Engineer: The target is the ribosomal processing cysteine protease Prp from Clostridium: MTNVLFKKKGGNIISFTANGHTGFGEEGQDILCSAVSAMSYTILNGIIEVLKIDLVQNIDFFIHDESGYLSINLESRSEEDIEKSQVLLRTLLVGFDSMKNYEDYIKVSIEEV

The starting minibinder is: MKKKTESGLTEEEIRELVEFAVKEATKRLEDLRKKYLSRSEKSRERYQIAAAIIEDFIGQIRALSQ

Here is the predicted structure of the unmutated complex.
Amino acid sequence: MTNVLFKKKGGNIISFTANGHTGFGEEGQDILCSAVSAMSYTILNGIIEVLKIDLVQNIDFFIHDESGYLSINLESRSEEDIEKSQVLLRTLLVGFDSMKNYEDYIKVSIEEV
Amino acid sequence: MKKKTESGLTEEEIRELVEFAVKEATKRLEDLRKKYLSRSEKSRERYQIAAAIIEDFIGQIRALSQ
């Protein structure tokens, strides 16, 4: 099972975490992890390359391929950067919302902080 | 200074973002296809599921510019 968590604060998404290769079967796990990874990297790279927000690896985002882990944490970023990133982060959330039909394989959660 | 949309980005920034993100997502879709299509019928089934998810995501990205 892949666990996806979005944290929101004051109406803004401030963090995203996708974690896990674990699931009920090897085949299902591979498929969903590949799609999750594609969406997550696309959004991360969009924030860095197009929005020109200088996210720093191991401070603002973390990647651990062995465990299928990718996270983006904007808590240390300016409010301007956080607000500018919302168009991409909301799009990412909508992308995962379309995966509701696969809830036995992926859990998507939103936590208010 | 009134070039920002409701998302806080200029129309040009949104268009550039859509172009970049569609290209990135499409490339990853093609890489996934190569990885699974040549292996087995089971691999093709895996590709179709992942492809549908990524294609829907690309649609959501395109909607940003509409």

Analyst: All structures and effects of sequence changes here are computed predictions, not measurements.

Engineer: The first design has E16L and I54W. Binder Glu16 touches target Val50, and binder Ile54 touches target Ala35 and Ala38. Do these replacements weaken binding?

Analyst: Yes, predicted binding falls, so the start remains the parent, the design we build on. Leu16 keeps its contact and Trp54 meets target Ala38 and Met39, but binder Leu9 loses target Leu51 and Lys84. The bulky indole may disturb the fit.

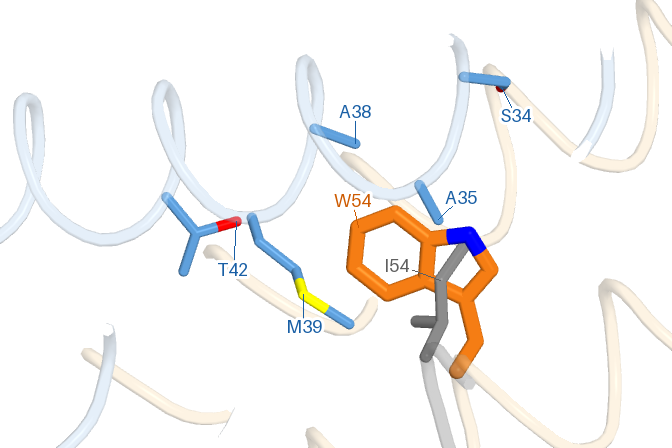
I54W near target Ala35, Ala38 and Met39, with the old side chain gray, the new one orange and target residues blue. Only one of the repeated predictions is pictured each time, with dashes for its possible hydrogen bonds; a bond that most other predictions lack is treated as absent in the text.

Engineer: In the binder's first helix, Leu17 lies against target Gly46, Val50 and Leu88; in its second, Ile49 meets target Tyr102. Should L17Y and I49V go into affinity maturation?

Analyst: No, they seem to undermine modelled binding badly. Val49 adds target Ile31, but Tyr17 retains only Leu88. A large ring with a polar tip probably suits that hydrophobic patch poorly.

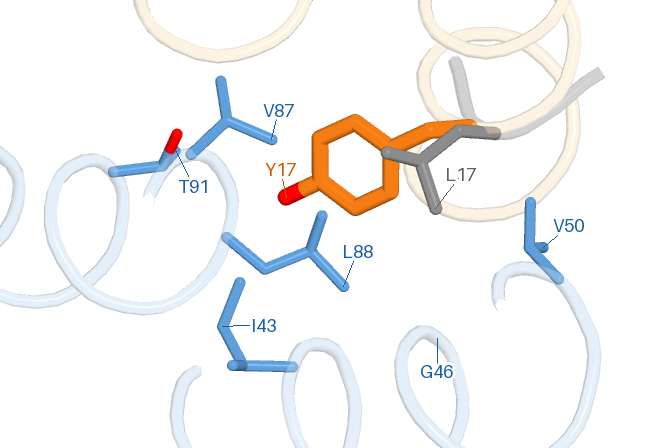
L17Y beside target Gly46, Val50 and Leu88.

Engineer: Binder Leu32 touches target Ser34, and binder Gln60 touches target Val94. What would you anticipate from L32I with Q60N?

Analyst: A predicted improvement, making this the parent. Ile32 keeps Ser34, while Asn60 only grazes target Thr91 and Val94. Binder Tyr36 and Arg46 gain contacts with target Asp30 and Gly28 respectively, and binder Ser43 hydrogen-bonds to target Glu27. That end may seat better, though neither replacement can be credited alone.

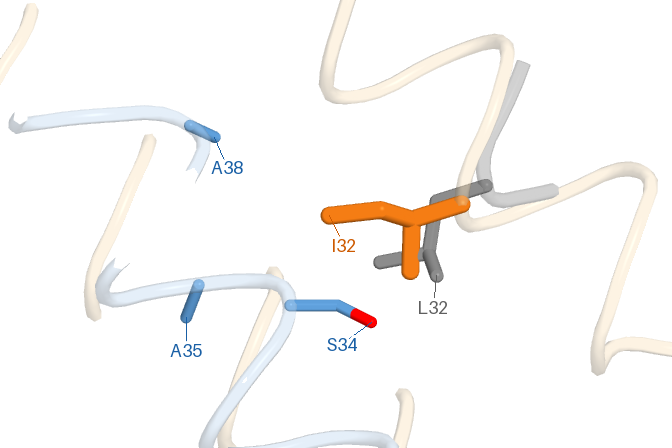
L32I beside target Ser34, Ala35 and Ala38.

Engineer: Is a design with S7N, E24D and Y47F worth pursuing? In the binder, loop residue Ser7 contacts target Lys84 and Val87, Glu24 touches target Thr42 and hydrogen-bonds to Asn45, and Tyr47 grazes target Ile31.

Analyst: Not for binding, which is predicted to be about the same, so the parent stays. Asn7 hydrogen-bonds to target Arg90 and the Glu83 backbone, Asp24 bonds to target Thr42, and Phe47 remains peripheral. These look like even trades of polar contacts.

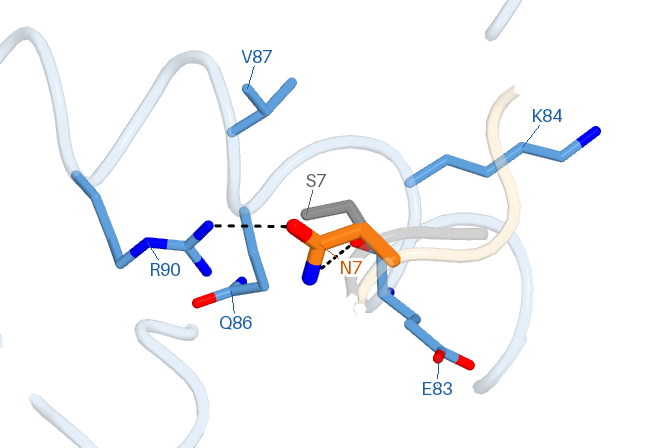
S7N near target Glu83, Lys84, Val87 and Arg90.

Engineer: With E24M, Y36I and I49Q, is binding tightened or loosened? Besides Glu24's hydrogen bond, this involves Tyr36 against target Asp30 and Ile31, and Ile49 against target Tyr102 and Glu103.

Analyst: Greatly loosened, by the prediction. Met24 touches target Thr42 and Asn45 without the hydrogen bond, Ile36 has no stable partner, and Gln49 only brushes the target. Several losses probably add up.

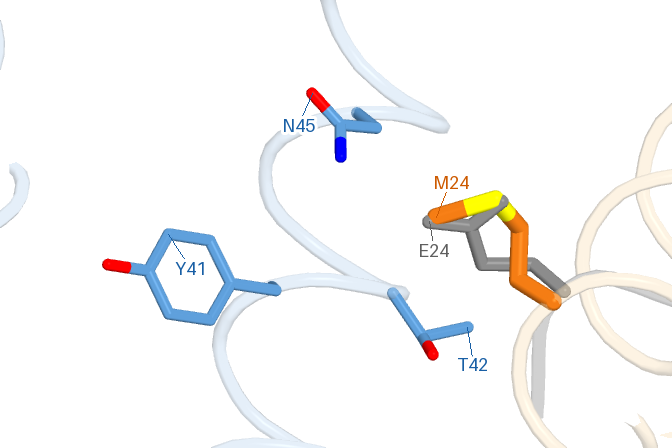
E24M beside target Tyr41, Thr42 and Asn45.

Engineer: Do A21F, E24F and I32R weaken binding? Binder Ala21 just reaches target Thr42, which Glu24 also touches, and binder Ile32 rests on target Ser34.

Analyst: Yes, computed binding is weaker. Yet both new rings meet target Ala38 and Thr42, and Arg32 hydrogen-bonds to Ser34. Binder Leu9 leaves its usual partners and binder Phe20 loses target Gly46, so central bulk may disrupt packing farther along.

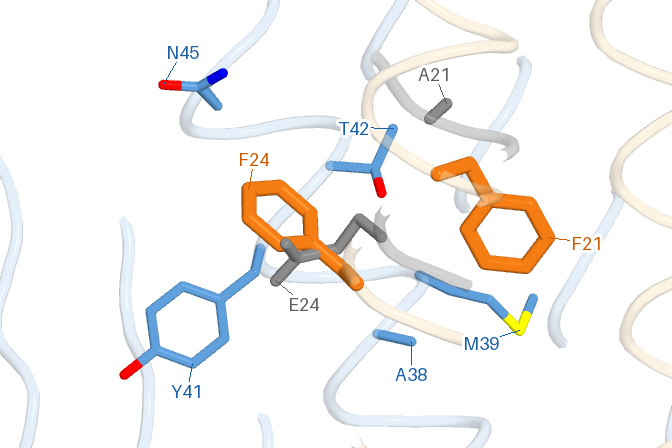
E24F and A21F near target Ala38, Met39, Tyr41, Thr42 and Asn45, with the old binder laid onto the new pose.

Engineer: Binder Leu9 sits against target Leu51 and Lys84, and binder Leu17 against target Gly46, Val50, Leu51 and Leu88. Should L9F and L17E go forward?

Analyst: No, predicted binding suffers severely. The binder cannot be placed reliably, so its new contacts are unknown. Burying glutamate's charge among hydrophobic side chains is a plausible cause.

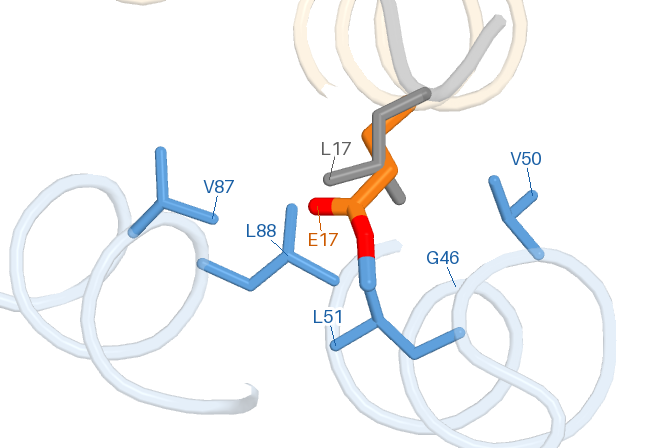
L17E with target Val50, Leu51 and Leu88.

Engineer: What would you expect from R46A, I49A and I53A? Arg46 forms a salt bridge with target Glu103 and a hydrogen bond with Tyr105. Both isoleucines touch target Tyr102, and Ile53 also meets target Met39 and Met99.

Analyst: A decline in modelled binding. Ala46 touches target Gly28 and Ile31, Ala49 skims target Leu32, and Ala53 keeps only Met99. Lost hydrophobic coverage may be responsible, although the arginine's polar bonds vanish too.

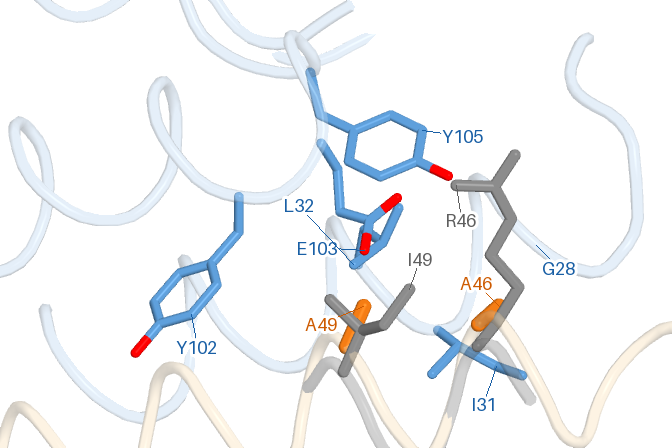
R46A and I49A near target Ile31, Tyr102, Glu103 and Tyr105.

Engineer: Are Y36K, D56I and F57V worth pursuing? Tyr36 covers target Asp30 and Ile31, Asp56 hydrogen-bonds to target Tyr102, and Phe57 nestles among target Met39, Thr42, Ile43, Thr91 and Leu92.

Analyst: No, this design is expected to bind far worse. The binder shifts, Lys36 has no lasting contact, Ile56 grazes target Ser98, and Val57 retains only Met39. Valine is probably too small for the ring's pocket.

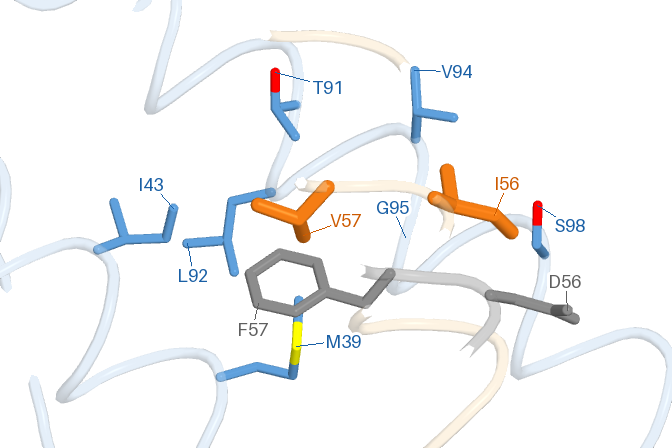
F57V and D56I near target Met39, Ile43, Thr91 and Ser98.

Engineer: Do L17E, E24F and I54V tighten or loosen binding? Leu17 occupies the patch around target Val50, Glu24 bonds to target Asn45, and Ile54 touches target Ala35.

Analyst: They loosen it sharply in the model. Glu17 holds only target Leu88, Phe24 lies on target Tyr41 and Thr42, and Val54 keeps Ala35. Again, a charge at binder position 17 looks costly, though it is not isolated.

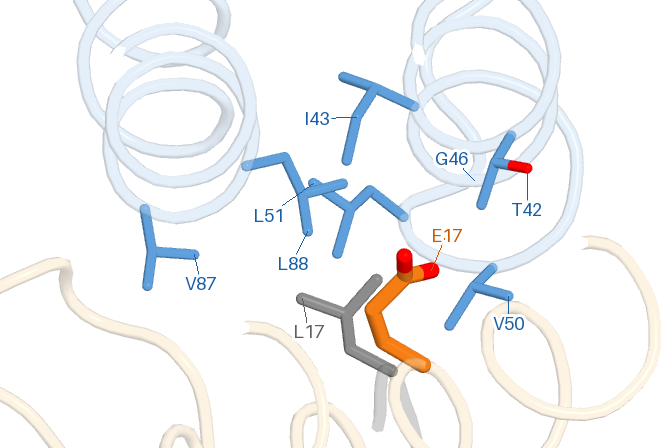
L17E among target Gly46, Val50, Leu51 and Leu88.

Engineer: Does E24A with R28E weaken binding? Glu24 contacts target Thr42 and Asn45, while Arg28, a helical turn away, lies along target Ala38 and Tyr41.

Analyst: Yes, it is predicted to. Ala24 hardly reaches Thr42, Glu28 loses Tyr41, and binder Arg46 loses target Tyr105. Both original side chains may supply useful reach across this target helix.

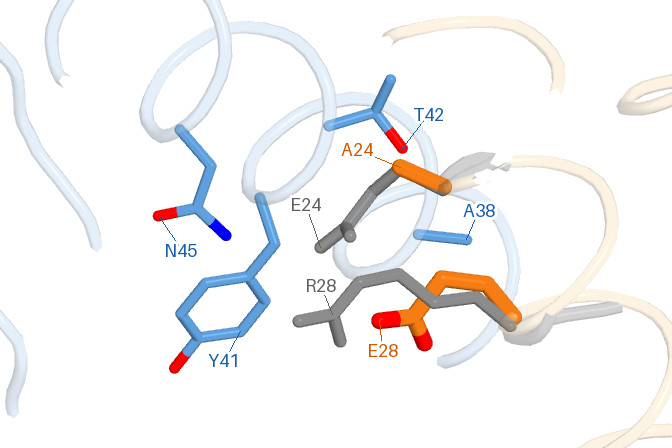
R28E and E24A beside target Ala38, Tyr41, Thr42 and Asn45.

Engineer: Should E16Q, E24L and I61V enter affinity maturation? Glu16 rests on target Val50, Glu24 bonds to target Asn45, and Ile61 brushes target Thr91.

Analyst: No, computed binding drops steeply. Gln16 and Val61 make only glancing contact, Leu24 packs without the hydrogen bond, and binder Phe57 loses Thr91. The missing polar group at binder position 24 may matter, but these changes don't fully explain so large a drop.

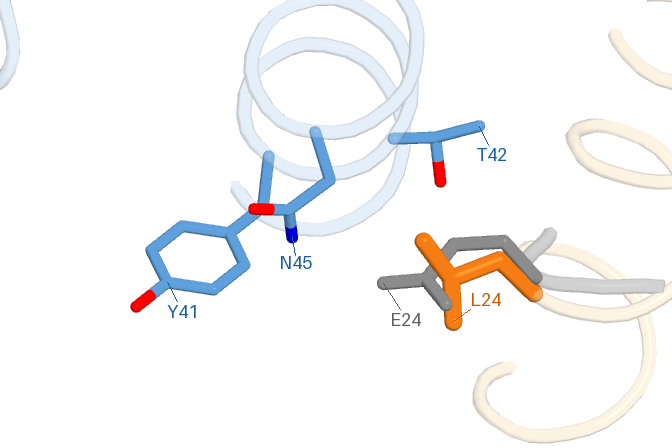
E24L beside target Tyr41, Thr42 and Asn45.

Engineer: What do you anticipate from R46H, D56W and F57M? Arg46 bonds to target Glu103 and Tyr105, Asp56 bonds to target Tyr102, and Phe57 fills the pocket between target Met39 and Thr91.

Analyst: A large predicted decline. No trustworthy binding arrangement emerges, so contacts cannot explain it. Losing the ring at binder position 57 while adding bulk next door is one possibility.

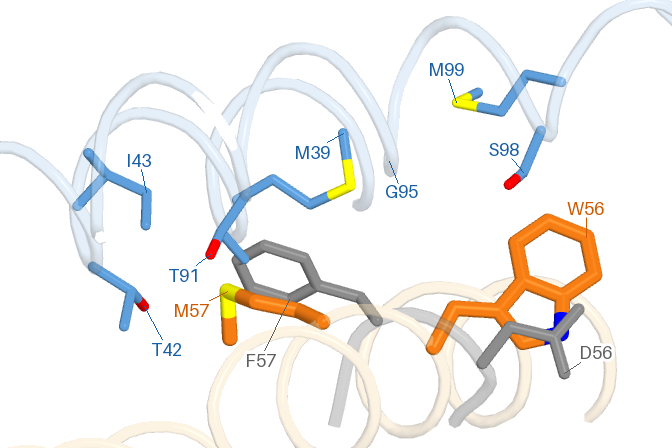
F57M and D56W with target Met39, Ile43, Thr91 and Ser98.

Engineer: Is L9E with A25S worth pursuing? Leu9 contacts target Leu51 and Lys84, and Ala25 lightly touches target Thr42.

Analyst: No, it is modelled to bind much worse. Ser25 stays marginal, Glu9 merely skims target Lys84 and Val87, and distant hydrogen bonds to target Glu27 and Tyr105 disappear. Despite the nearby lysine, this loop position seems to suit hydrophobic packing better than negative charge.

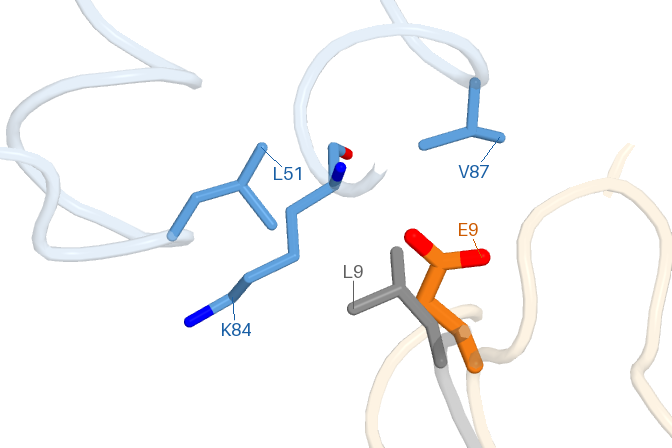
L9E near target Leu51, Lys84 and Val87.

Engineer: With L9F, E16D and R28L, is binding tightened or loosened? Leu9 has those same partners, Glu16 touches target Val50, and Arg28 spans target Ala38 and Tyr41.

Analyst: Much loosened, according to the prediction. Phe9 keeps the leucine's partners and adds target Val87, but Asp16 disengages, Leu28 loses Tyr41, and binder Ile53 loses target Met39. Those losses may outweigh the added contact, or the ring itself may fit awkwardly.

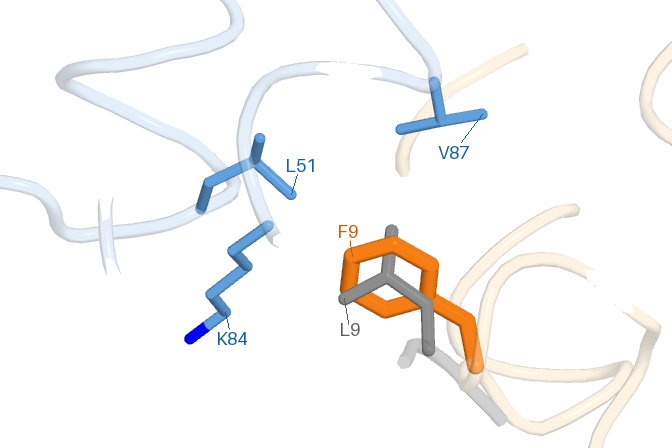
L9F near target Leu51, Lys84 and Val87.

Engineer: Do I49R and I54Q weaken binding? Ile49 lies against target Tyr102 and Glu103, and Ile54 against target Ala35.

Analyst: Yes, predicted binding is far weaker, even though Arg49 forms a salt bridge with Glu103 and hydrogen-bonds to the Tyr102 backbone. Gln54 makes only faint contacts, and binder Tyr36 loses target Asp30 and Ile31. The new bonds probably cannot repay the lost packing.

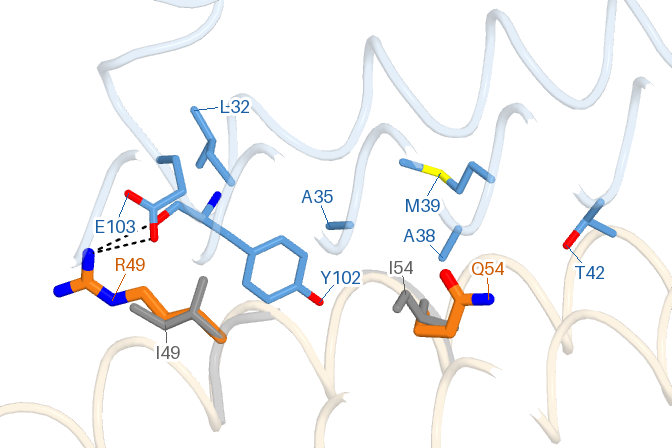
I49R and I54Q near target Ala35, Met39, Tyr102 and Glu103.

Engineer: Should S7N, R46A and A50V go forward? Ser7 contacts target Lys84 and Val87, Arg46 bonds to target Glu103 and Tyr105, and Ala50 scarcely reaches target Ile31 and Ala35.

Analyst: Yes, they boost predicted binding, and all are kept. Val50 fits against target Ile31, Leu32 and Ala35, Ala46 touches that same Ile31, and Asn7 again bonds to target Glu83 and Arg90. Filling space with valine is a plausible reason. However, S7N and R46A appeared earlier only alongside other replacements, so their shares remain unresolved.

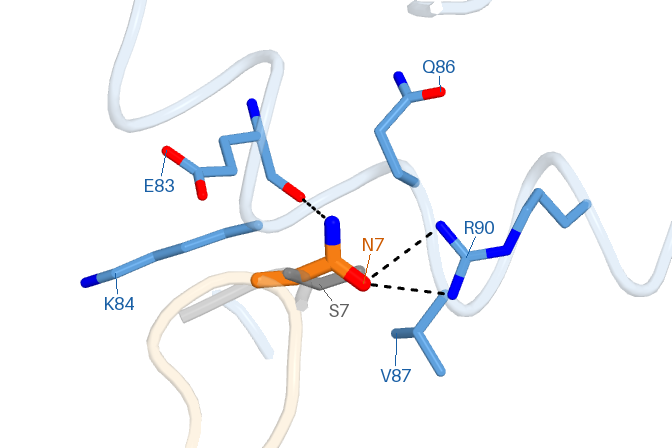
S7N beside target Glu83, Val87 and Arg90.

Engineer: Which design is best overall?

Analyst: That one, carrying S7N, L32I, R46A, A50V and Q60N. It is predicted to bind far better than the start, with a confidently modelled interface: MKKKTENGLTEEEIRELVEFAVKEATKRLEDIRKKYLSRSEKSREAYQIVAAIIEDFIGNIRALSQ

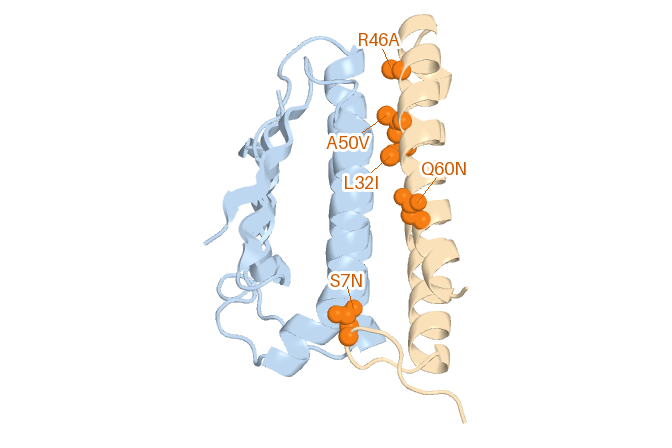
The final complex, with the target pale blue, the binder pale orange and side chains that differ from the start as orange spheres.

Engineer: What does this target want from a binder?

Analyst: The predictions favor a well-fitted hydrophobic face, although grouped replacements make each position's preference an inference. Binder Phe57 supplies a ring among target Met39, Thr42, Ile43 and Thr91. Binder Leu9 and Leu17 cover the region around target Leu51. On the binder's second helix, Ile49, Val50, Ile53 and Ile54 provide branched side chains for the surface that includes target Ile31, Ala35, Met99 and Tyr102. Binder Ile32 and Tyr36 also meet target Ile31, and alanine can serve at binder position 46.

Around that face, they favor an acidic hydrogen-bonding residue at binder position 24, the long Arg28 against target Tyr41, and small polar residues at the ends: binder Asn7 by target Glu83 and Arg90, and binder Ser43 by target Glu27. They disfavor charge at binder positions 9 and 17, polar replacements at 49 and 54, shrinking 53 or 57, and large rings at 17, 21, 24 or 54. Extra contacts seem to help little when they cost existing packing.